The surface that this antibody Fv covers on its target, a DUF1059 domain-containing protein from Pseudomonadota, combines a hydrophobic helical patch with neighbouring strands and loops that carry charged side chains. Every structure and every effect on binding described here is computed rather than measured.

Target sequence: MPSFNVRFIKTVCDDTGHEHRACQAAFKVDAASLSAAAQQAESDFCKQKGVRDWTIFADAMELRAPPALSPAWGGEHQFG

Starting design: VH: EVTLKESGPALVKPTQTLTLTCTFSGFSLGPNSGIYGWIRQPPGKALEWLANIIPLSGNRYNPSLKNRLTISKDTSKNQVVLTMTNMDPVDTATYYCARTLVMRIAVWGQGTMVTVSS VL: DIQMTQSPSSLSASVGDRVTITCLASEDIRDFLAWYQQKPGKAPKLLIYAASTLQSGVPSRFSGSGSGTDYTLTISSLQPEDFATYYCQQLYDYPLTFGGGTKVEIK

The predicted pose of the binder on its target:
């Protein structure tokens, strides 16, 4: 089962008004699909923050699937 | 600088479906973009939140509108789209698209007036 | 749904006056409250978020306070450009409800 890295991001402004992204939480989730990983991470984030909806404490979600293997022609055996 | 601009018909008839688009400038809409939404304001009345589109998650809708709303993203046109079915004269309002951040609506479009009458 | 009761619905004031506007939430919203200013024919403009954090570019005569269910916007010395309608909004739970607005008029 693939392992996904999921980050919940909040946009913050510094003293000069510039936007920066602050990671609110990060989760490693084993799931069959990107969609399933997102749903599990949302549940985990809501539990951690004590809220019913993850968008209360974050305004972006980043998911990284495990590195997909390249099509066969781009694999390890070609770069010896 | 990010700006948002609503398009939209100025006039619709009762029962028709309203479609509004919000076009982004200074920013490219991606699958992991932030949270965007729609708010409306009837003439002389208070603001009412309608919907938010959430990246990689289920969208959020104002339950008072009973499944009349659909929000979607069209990344090829750099747009967020609101569809509202079965329009009624009470839905006459200025409609705003918006960028929503934690604890605030940070950026508002200029608004577009939608009039529903026979 | 979280109800936001804003008061007063309107007020008249003179330049230089201290103006106080209140919002009451029907349940604890943990400072997830924003204040907006809206002038006729214009989109709302964010003034304050997180109950008390001043948005970049907003004059320091605007301040927000409160906690739990009771929140207040204060304009310490009203200026001619501050005659507008003000709205609070909770962003703690969906639907993201607004107060009914407070119209600040010239006395």
């Amino acid at each position: 089962m693939p392992s996904f890295n999921v980050r919940f991001i909040k946009t913050v402004c510094d003293d000069t008004g510039h936007e920066h992204r602050a990671c609110q939480a990060a989760f490693k989730v084993d799931a069959a699909s990107l969609s399933a990983a997102a749903q599990q991470a949302e549940s985990d984030f809501c539990k951690q923050k004590g809220v019913r909806d993850w968008t209360i404490f974050a305004d972006a979600m980043e998911l990284r699937a495990p590195p997909a293997l390249s099509p066969a022609w781009g694999g390890e055996h070609q770069f010896g | 600088e990010v700006t948002l601009k609503e398009s939209g018909p100025a006039l619709v008839k009762p029962t028709q479906t309203l479609t509004l688009t919000c076009t982004f400038s200074g920013f490219s809409l991606g699958p992991n973009s932030g949270i965007y939404g729609w708010i409306r304001q009837p003439p002389g009345k208070a603001l009412e939140w309608l919907a938010n589109i959430i990246p990689l998650s289920g969208n959020r809708y104002n339950p008072s509108l009973k499944n009349r709303l659909t929000i979607s993203k069209d990344t090829s046109k750099n747009q967020v789209v609101l569809t509202m079915t079965n329009m009624d004269p009470v839905d006459t309002a200025t409609y705003y698209c918006a960028r929503t951040l934690v604890m605030r609506i940070a950026v508002w479009g200029q608004g577009t007036m939608v009039t529903v009458s026979s | 749904d979280i109800q936001m009761t804003q008061s007063p619905s309107s007020l008249s004031a003179s330049v230089g006056d201290r103006v106080t506007i209140t919002c009451l939430a029907s349940e604890d919203i943990r400072d997830f409250l924003a204040w907006y200013q809206q002038k006729p024919g214009k989109a709302p403009k964010l003034l304050i978020y997180a109950a008390s954090t001043l948005q970049s570019g907003v004059p320091s005569r605007f301040s927000g306070s409160g906690s739990g269910t009771d929140y207040t916007l204060t304009i310490s010395s009203l200026q001619p450009e501050d005659f507008a309608t003000y709205y609070c909004q909770q962003l703690y739970d969906y639907p993201l409800t607004f107060g009914g607005g407070t119209k600040v008029e010239i006395k």

Numbering is sequential along each chain. Binder residues are marked VH or VL, and unmarked residues belong to the target. In the starting model, VH Ile35, VH Ile54, VH Val102 and VL Phe32 gather around the patch from Trp54 to Phe57. Salt bridges join VH Arg60 to Asp53, VH Arg99 to Glu19, and VL Asp93 to Arg52.

## Candidate 1: VH 35 and 60

In the model, VH Ile35Met/Arg60His renders the binder far less sticky toward the target. VH Ile35 had rested against Thr55 and Asp59 while VH Arg60 paired with Asp53, and the variant cannot be placed reliably. A short, mostly neutral histidine probably cannot keep that salt bridge, although either substitution could be responsible.

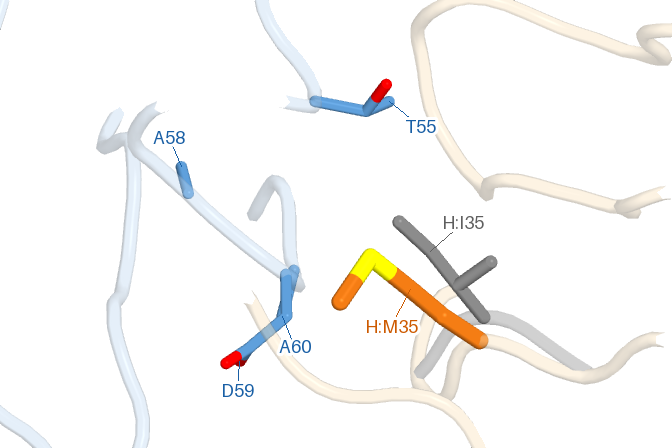
VH Ile35Met overlaid on the earlier pose near Thr55 and Asp59, with the old side chain gray, the new one orange and target residues blue. Only one of the repeated predictions is pictured each time, with dashes for its possible hydrogen bonds; a bond that most other predictions lack is treated as absent in the text.

## Candidate 2: VH 56 and VL 30

Against the running best, VH Leu56Ile/VL Arg30Leu is predicted to bind much more weakly. VH Leu56 had grazed a largely hydrophobic site including Leu34, Met61 and Leu63, and VL Arg30 had lain against Phe57. No dependable complex emerges, so the altered branching cannot be separated from the lost charge.

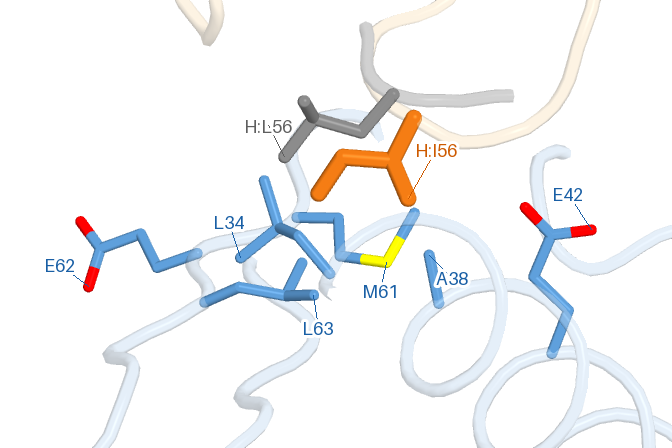
VH Leu56Ile overlaid on the earlier pose near Leu34, Met61 and Leu63.

## Candidate 3: VL 30

Grafting VL Arg30Asp onto the running best leaves its predicted grip about unchanged. The contact with Phe57 disappears, as does a hydrogen bond from VH Ser57 to Trp54. Tolerance of a charge reversal suggests that this arginine is dispensable, but the substitution is not kept.

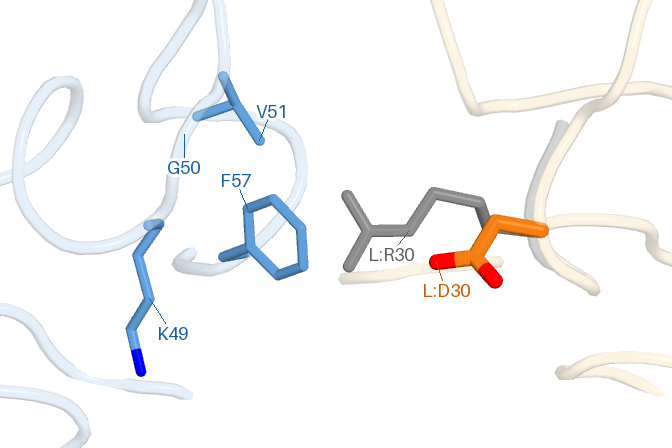
VL Arg30Asp with Lys49, Gly50, Val51 and Phe57.

## Candidate 4: VH 60

VH Arg60Lys makes the modelled binder much less adherent. The salt bridge to Asp53 gives way to an uncertain docking, even though lysine keeps the positive charge. The site may therefore need the longer reach or multiple hydrogen-bond donors of arginine.

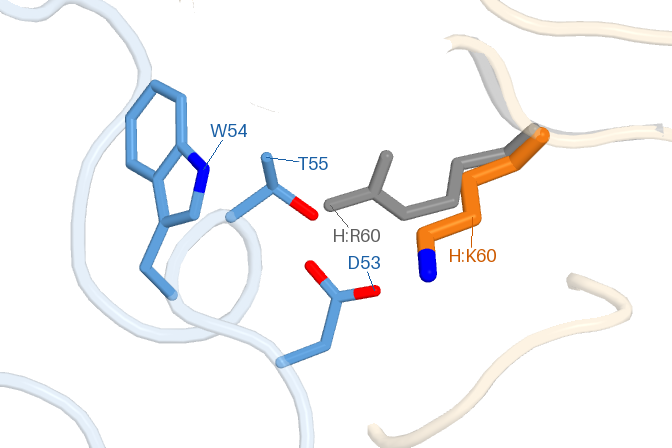
VH Arg60Lys overlaid on the earlier pose near Asp53, Trp54 and Thr55.

## Candidate 5: VH 56 and VL 30

Compared with the running best, VH Leu56Phe/VL Arg30Ile has far weaker computed binding. It enlarges the side chain that skimmed Met61 and Leu63 and removes the arginine beside Phe57. With no trustworthy arrangement to inspect, neither substitution can be blamed individually.

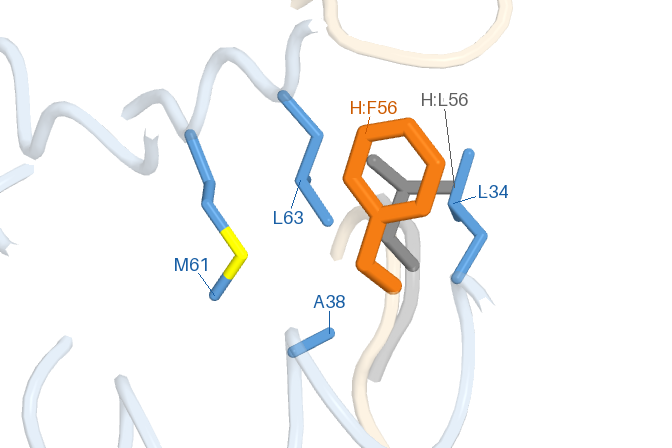
VH Leu56Phe with Leu34, Ala38, Met61 and Leu63.

## Candidate 6: VH 99

Introducing VH Arg99Tyr greatly loosens the predicted grip. The arginine had paired with Glu19, whereas the variant finds no well-defined position on the target. Tyrosine cannot balance a carboxylate's charge, which plausibly accounts for the loss.

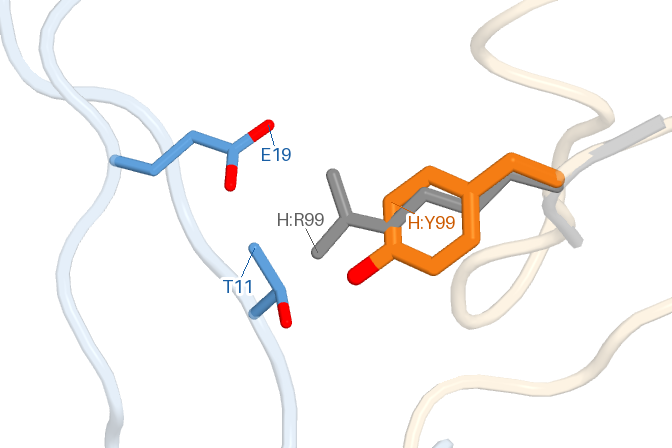
VH Arg99Tyr overlaid on the earlier pose near Thr11 and Glu19.

## Candidate 7: VH 60

VH Arg60Tyr is expected to leave the binder far less sticky. Asp53 loses its charged partner, and the docking is again unresolved. Together with the lysine result, this suggests that neither bulk nor charge alone replaces arginine's guanidinium group.

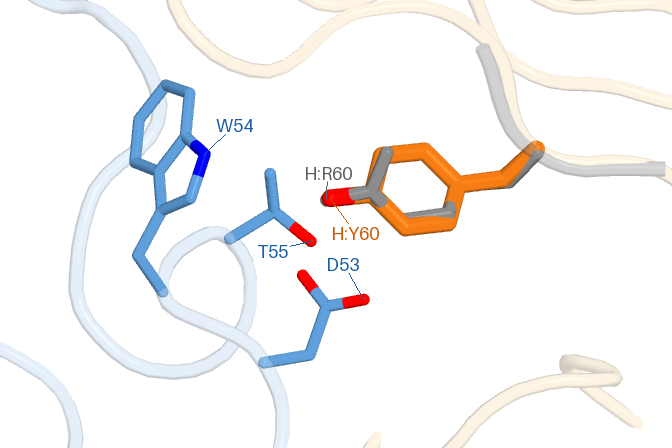
VH Arg60Tyr overlaid on the earlier pose near Asp53, Trp54 and Thr55.

## Candidate 8: VL 30

Relative to the running best, VL Arg30Asn is predicted to be weaker. The arginine that met Phe57 is gone, and no reliable placement results. Because the similarly sized aspartate is tolerated without that contact, the contacts do not explain this decline.

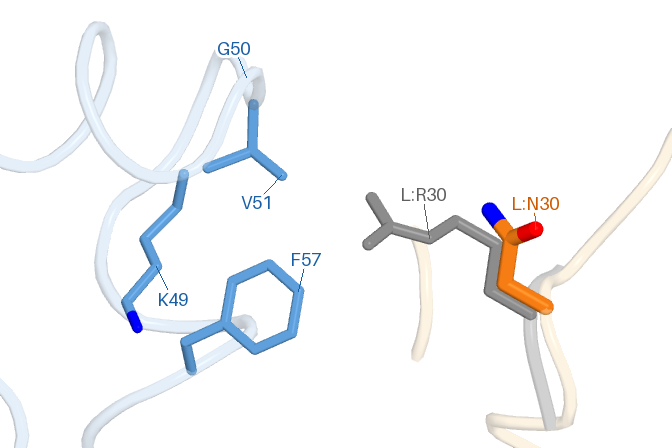
VL Arg30Asn with Lys49, Gly50, Val51 and Phe57.

## Candidate 9: VH 106

Grafting VH Ala106Asn onto the running best improves its computed grip. Alanine had made no lasting contact, whereas the longer amide hydrogen-bonds to Glu19, probably reinforcing the site held by VH Arg99. Elsewhere, VH Asn32 gains a hydrogen bond to the Met61 backbone and VH Arg104 loses one to the Thr11 backbone. This candidate replaces the starting design as the running best.

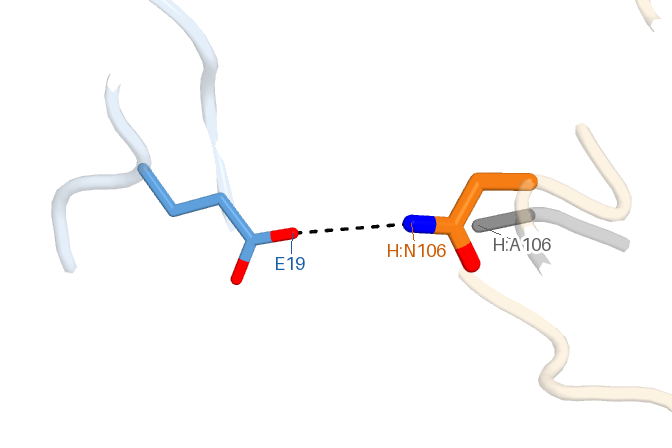
VH Ala106Asn with Glu19.

## Candidate 10: VH 56 and 104

In the model, VH Leu56Phe/Arg104Met renders the binder stickier. VH Leu56 had by now settled against Met61 and Gly80, and the phenylalanine engages Met61, Leu63 and Phe79, nonpolar neighbours that suit an aromatic ring. VH Arg104 had only brushed Thr11, Val12 and Cys13, and the methionine makes no persistent contact. VL Tyr94 loses its hydrogen bond to Thr55. The pair does not reveal which substitution helps, and both are carried forward.

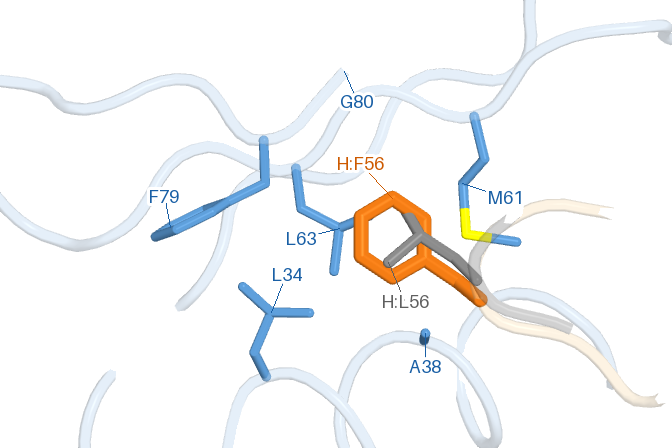
VH Leu56Phe with Met61, Leu63, Phe79 and Gly80.

## Candidate 11: VH 102

Set against the running best, VH Val102Thr gives weaker predicted binding. Valine had touched Lys10 and the whole stretch from Ile56 to Asp59. Threonine packs against Lys10 alone, with a backbone hydrogen bond to Asp59. Since the two are nearly identical in shape, the likely cost is a hydroxyl replacing a methyl beside hydrophobic side chains.

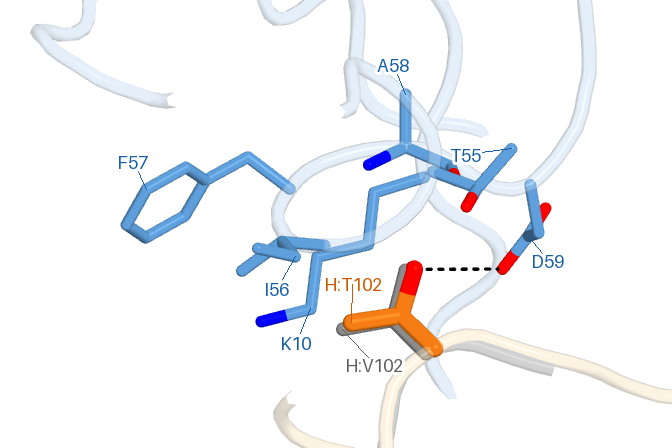
VH Val102Thr with Lys10, Ile56, Phe57 and Asp59.

## Candidate 12: VH 99

Placing VH Arg99Thr in the running best sharply loosens its modelled hold. Threonine is short and uncharged, so it cannot reproduce the salt bridge to Glu19, and no convincing complex forms. VH Asn106, which bonds to the same glutamate, apparently cannot compensate.

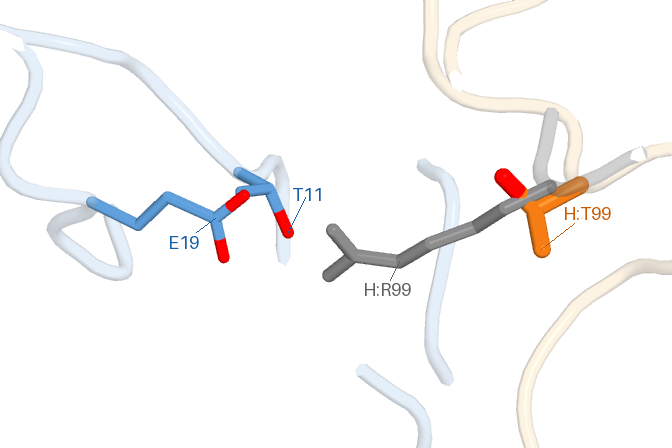
VH Arg99Thr with Thr11 and Glu19.

## Candidate 13: VH 101

VH Leu101His is predicted to make the binder far less adherent. Leucine had fitted against Thr11 and Asp59, while the histidine variant has no settled binding mode. A flat, polar ring may be a poor match for the space that leucine fills.

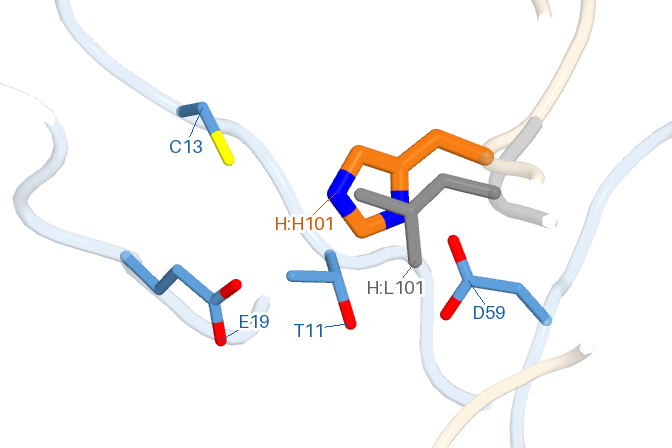
VH Leu101His with Thr11, Cys13, Glu19 and Asp59.

## Candidate 14: VH 55

Compared with the running best, VH Pro55Tyr is computed to bind more strongly. Proline had lightly touched Trp54 and Met61, and tyrosine merely grazes Trp54, so direct contacts do not explain the gain. Removing proline's backbone constraint might let CDR-H2 seat itself better. The substitution joins the running best.

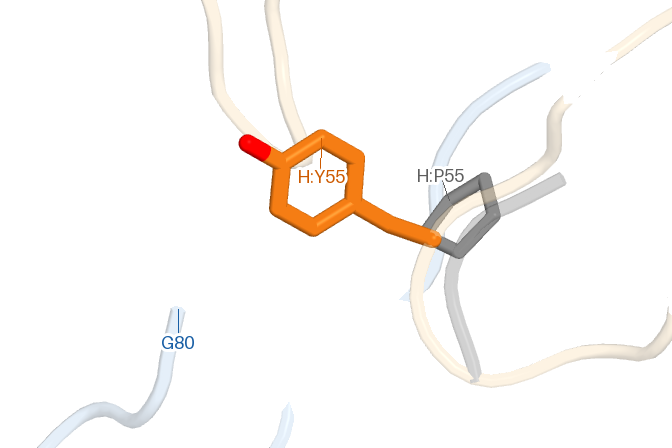
VH Pro55Tyr with Gly80.

## Candidate 15: VH 56

Applying the reversion VH Phe56Leu loosens the predicted grip. The ring had spanned Leu34, Met61, Leu63, Phe79 and Gly80, but leucine retains only Leu63, and VH Pro31 also loses Gly80. This isolates a benefit of phenylalanine in the current design, probably from covering more hydrophobic surface. The contribution of VH Met104 remains unknown.

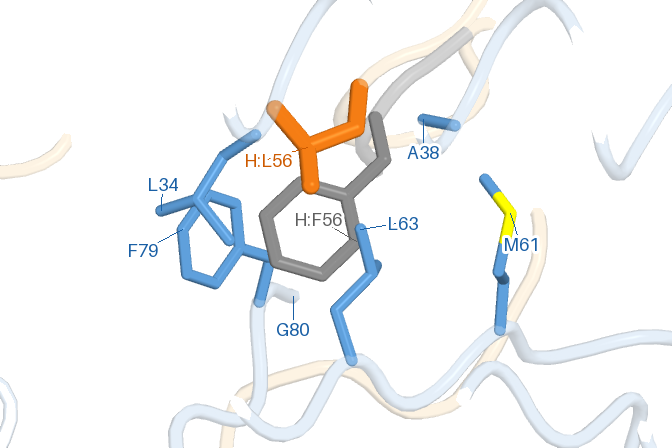
VH Phe56Leu with Leu34, Met61, Leu63, Phe79 and Gly80.

## Candidate 16: VH 35 and 99

VH Ile35Arg/Arg99His renders the modelled binder much less sticky. In place of isoleucine's packing, VH Arg35 forms a salt bridge with Asp59 and hydrogen bonds to the backbones of Thr55 and Ala58. VH His99 holds Glu19 by a hydrogen bond instead of a salt bridge.

The binder shifts, gaining VL contacts with Lys49, Gly50 and Ile56 but losing those of VH Pro31 with Gly80, VH Ile54 with Trp54, and VH Phe56 with Met61. The new polar bonds seem not to repay these losses, though the two substitutions cannot be judged separately.

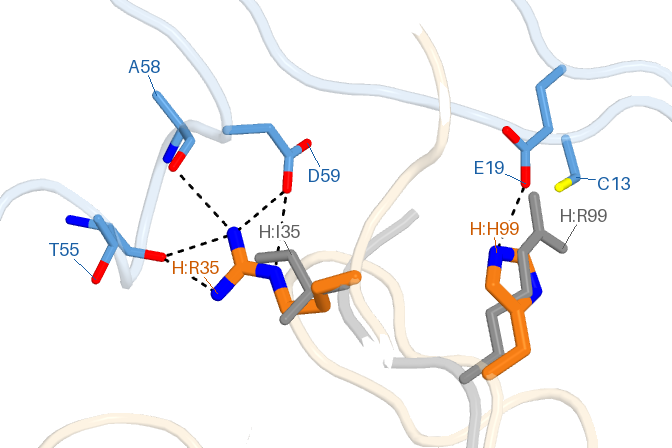
VH Ile35Arg/Arg99His near Glu19, Thr55, Ala58 and Asp59, with the old binder overlaid on the new pose.

## Candidate 17: VH 101

Against the running best, VH Leu101Phe is predicted to be far weaker. The ring keeps Thr11 but exchanges Asp59 for Glu19, which loses its hydrogen bond from VH Asn106. VH Pro31 and VH Phe56 both release Gly80, although VH Val102 gains a backbone hydrogen bond to Asp59. As histidine also fares poorly, leucine's shape appears to matter beyond its hydrophobicity.

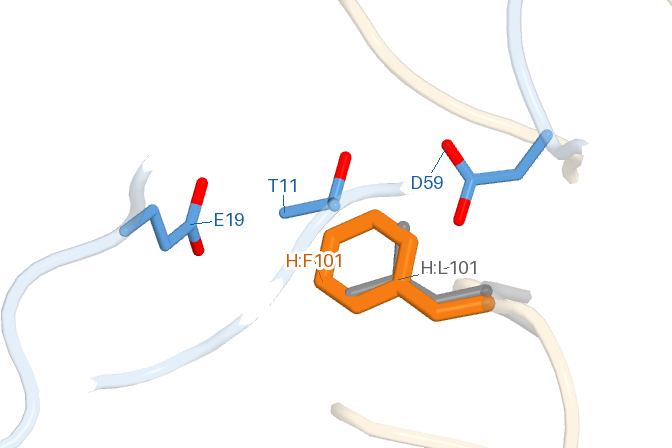
VH Leu101Phe with Thr11, Glu19 and Asp59.

## Candidate 18: VH 32

Grafting VH Asn32Tyr onto the running best loosens its expected grip. Asparagine had lain against Arg21 and Glu62, hydrogen-bonding to the latter, whereas tyrosine only skims Ala60. Contacts from VH Pro31 to Gly80, VH Leu101 to Asp59 and VH Asn106 to Glu19 also vanish. The ring is perhaps too large for this polar site.

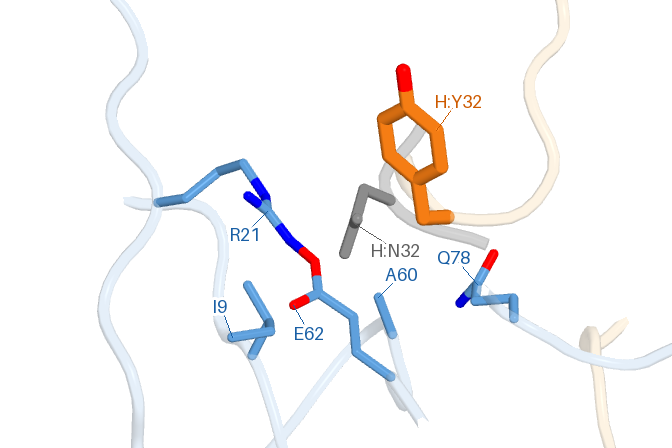
VH Asn32Tyr with Arg21, Ala60 and Glu62.

## The resulting design

Candidate 14 is the overall best, carrying VH Pro55Tyr/Leu56Phe/Arg104Met/Ala106Asn. It is predicted to bind far better than the starting design, with moderate confidence in the modelled interface.

Final design: VH: EVTLKESGPALVKPTQTLTLTCTFSGFSLGPNSGIYGWIRQPPGKALEWLANIIYFSGNRYNPSLKNRLTISKDTSKNQVVLTMTNMDPVDTATYYCARTLVMMINVWGQGTMVTVSS VL: DIQMTQSPSSLSASVGDRVTITCLASEDIRDFLAWYQQKPGKAPKLLIYAASTLQSGVPSRFSGSGSGTDYTLTISSLQPEDFATYYCQQLYDYPLTFGGGTKVEIK

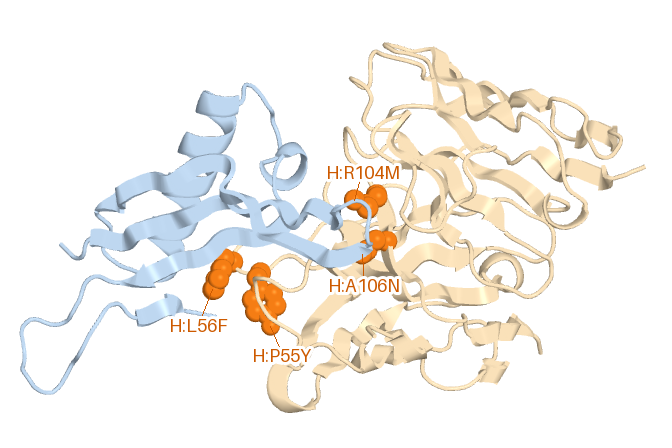
The whole final complex, with the target pale blue, the binder pale orange and side chains that differ from the start as orange spheres.

The predictions favor a binder that meets the target's acidic residues with arginine, at VH 60 for Asp53 and VH 99 for Glu19. Small amides support these pairs, with VH Asn106 at Glu19 and VH Asn32 at Glu62. Aliphatic side chains are preferred at VH 101 and 102, where leucine and valine cover Thr11 and the Ile56 to Asp59 stretch, while phenylalanine at VH 56 suits the broader hydrophobic site around Met61, Leu63 and Phe79. Tyrosine is favored over proline at VH 55, for reasons that remain unclear.

The same predictions argue against replacing either arginine, even with lysine at VH 60, against rings at VH 32 or 101, and against added polarity at VH 102. They also caution against gaining polar bonds at the expense of established packing.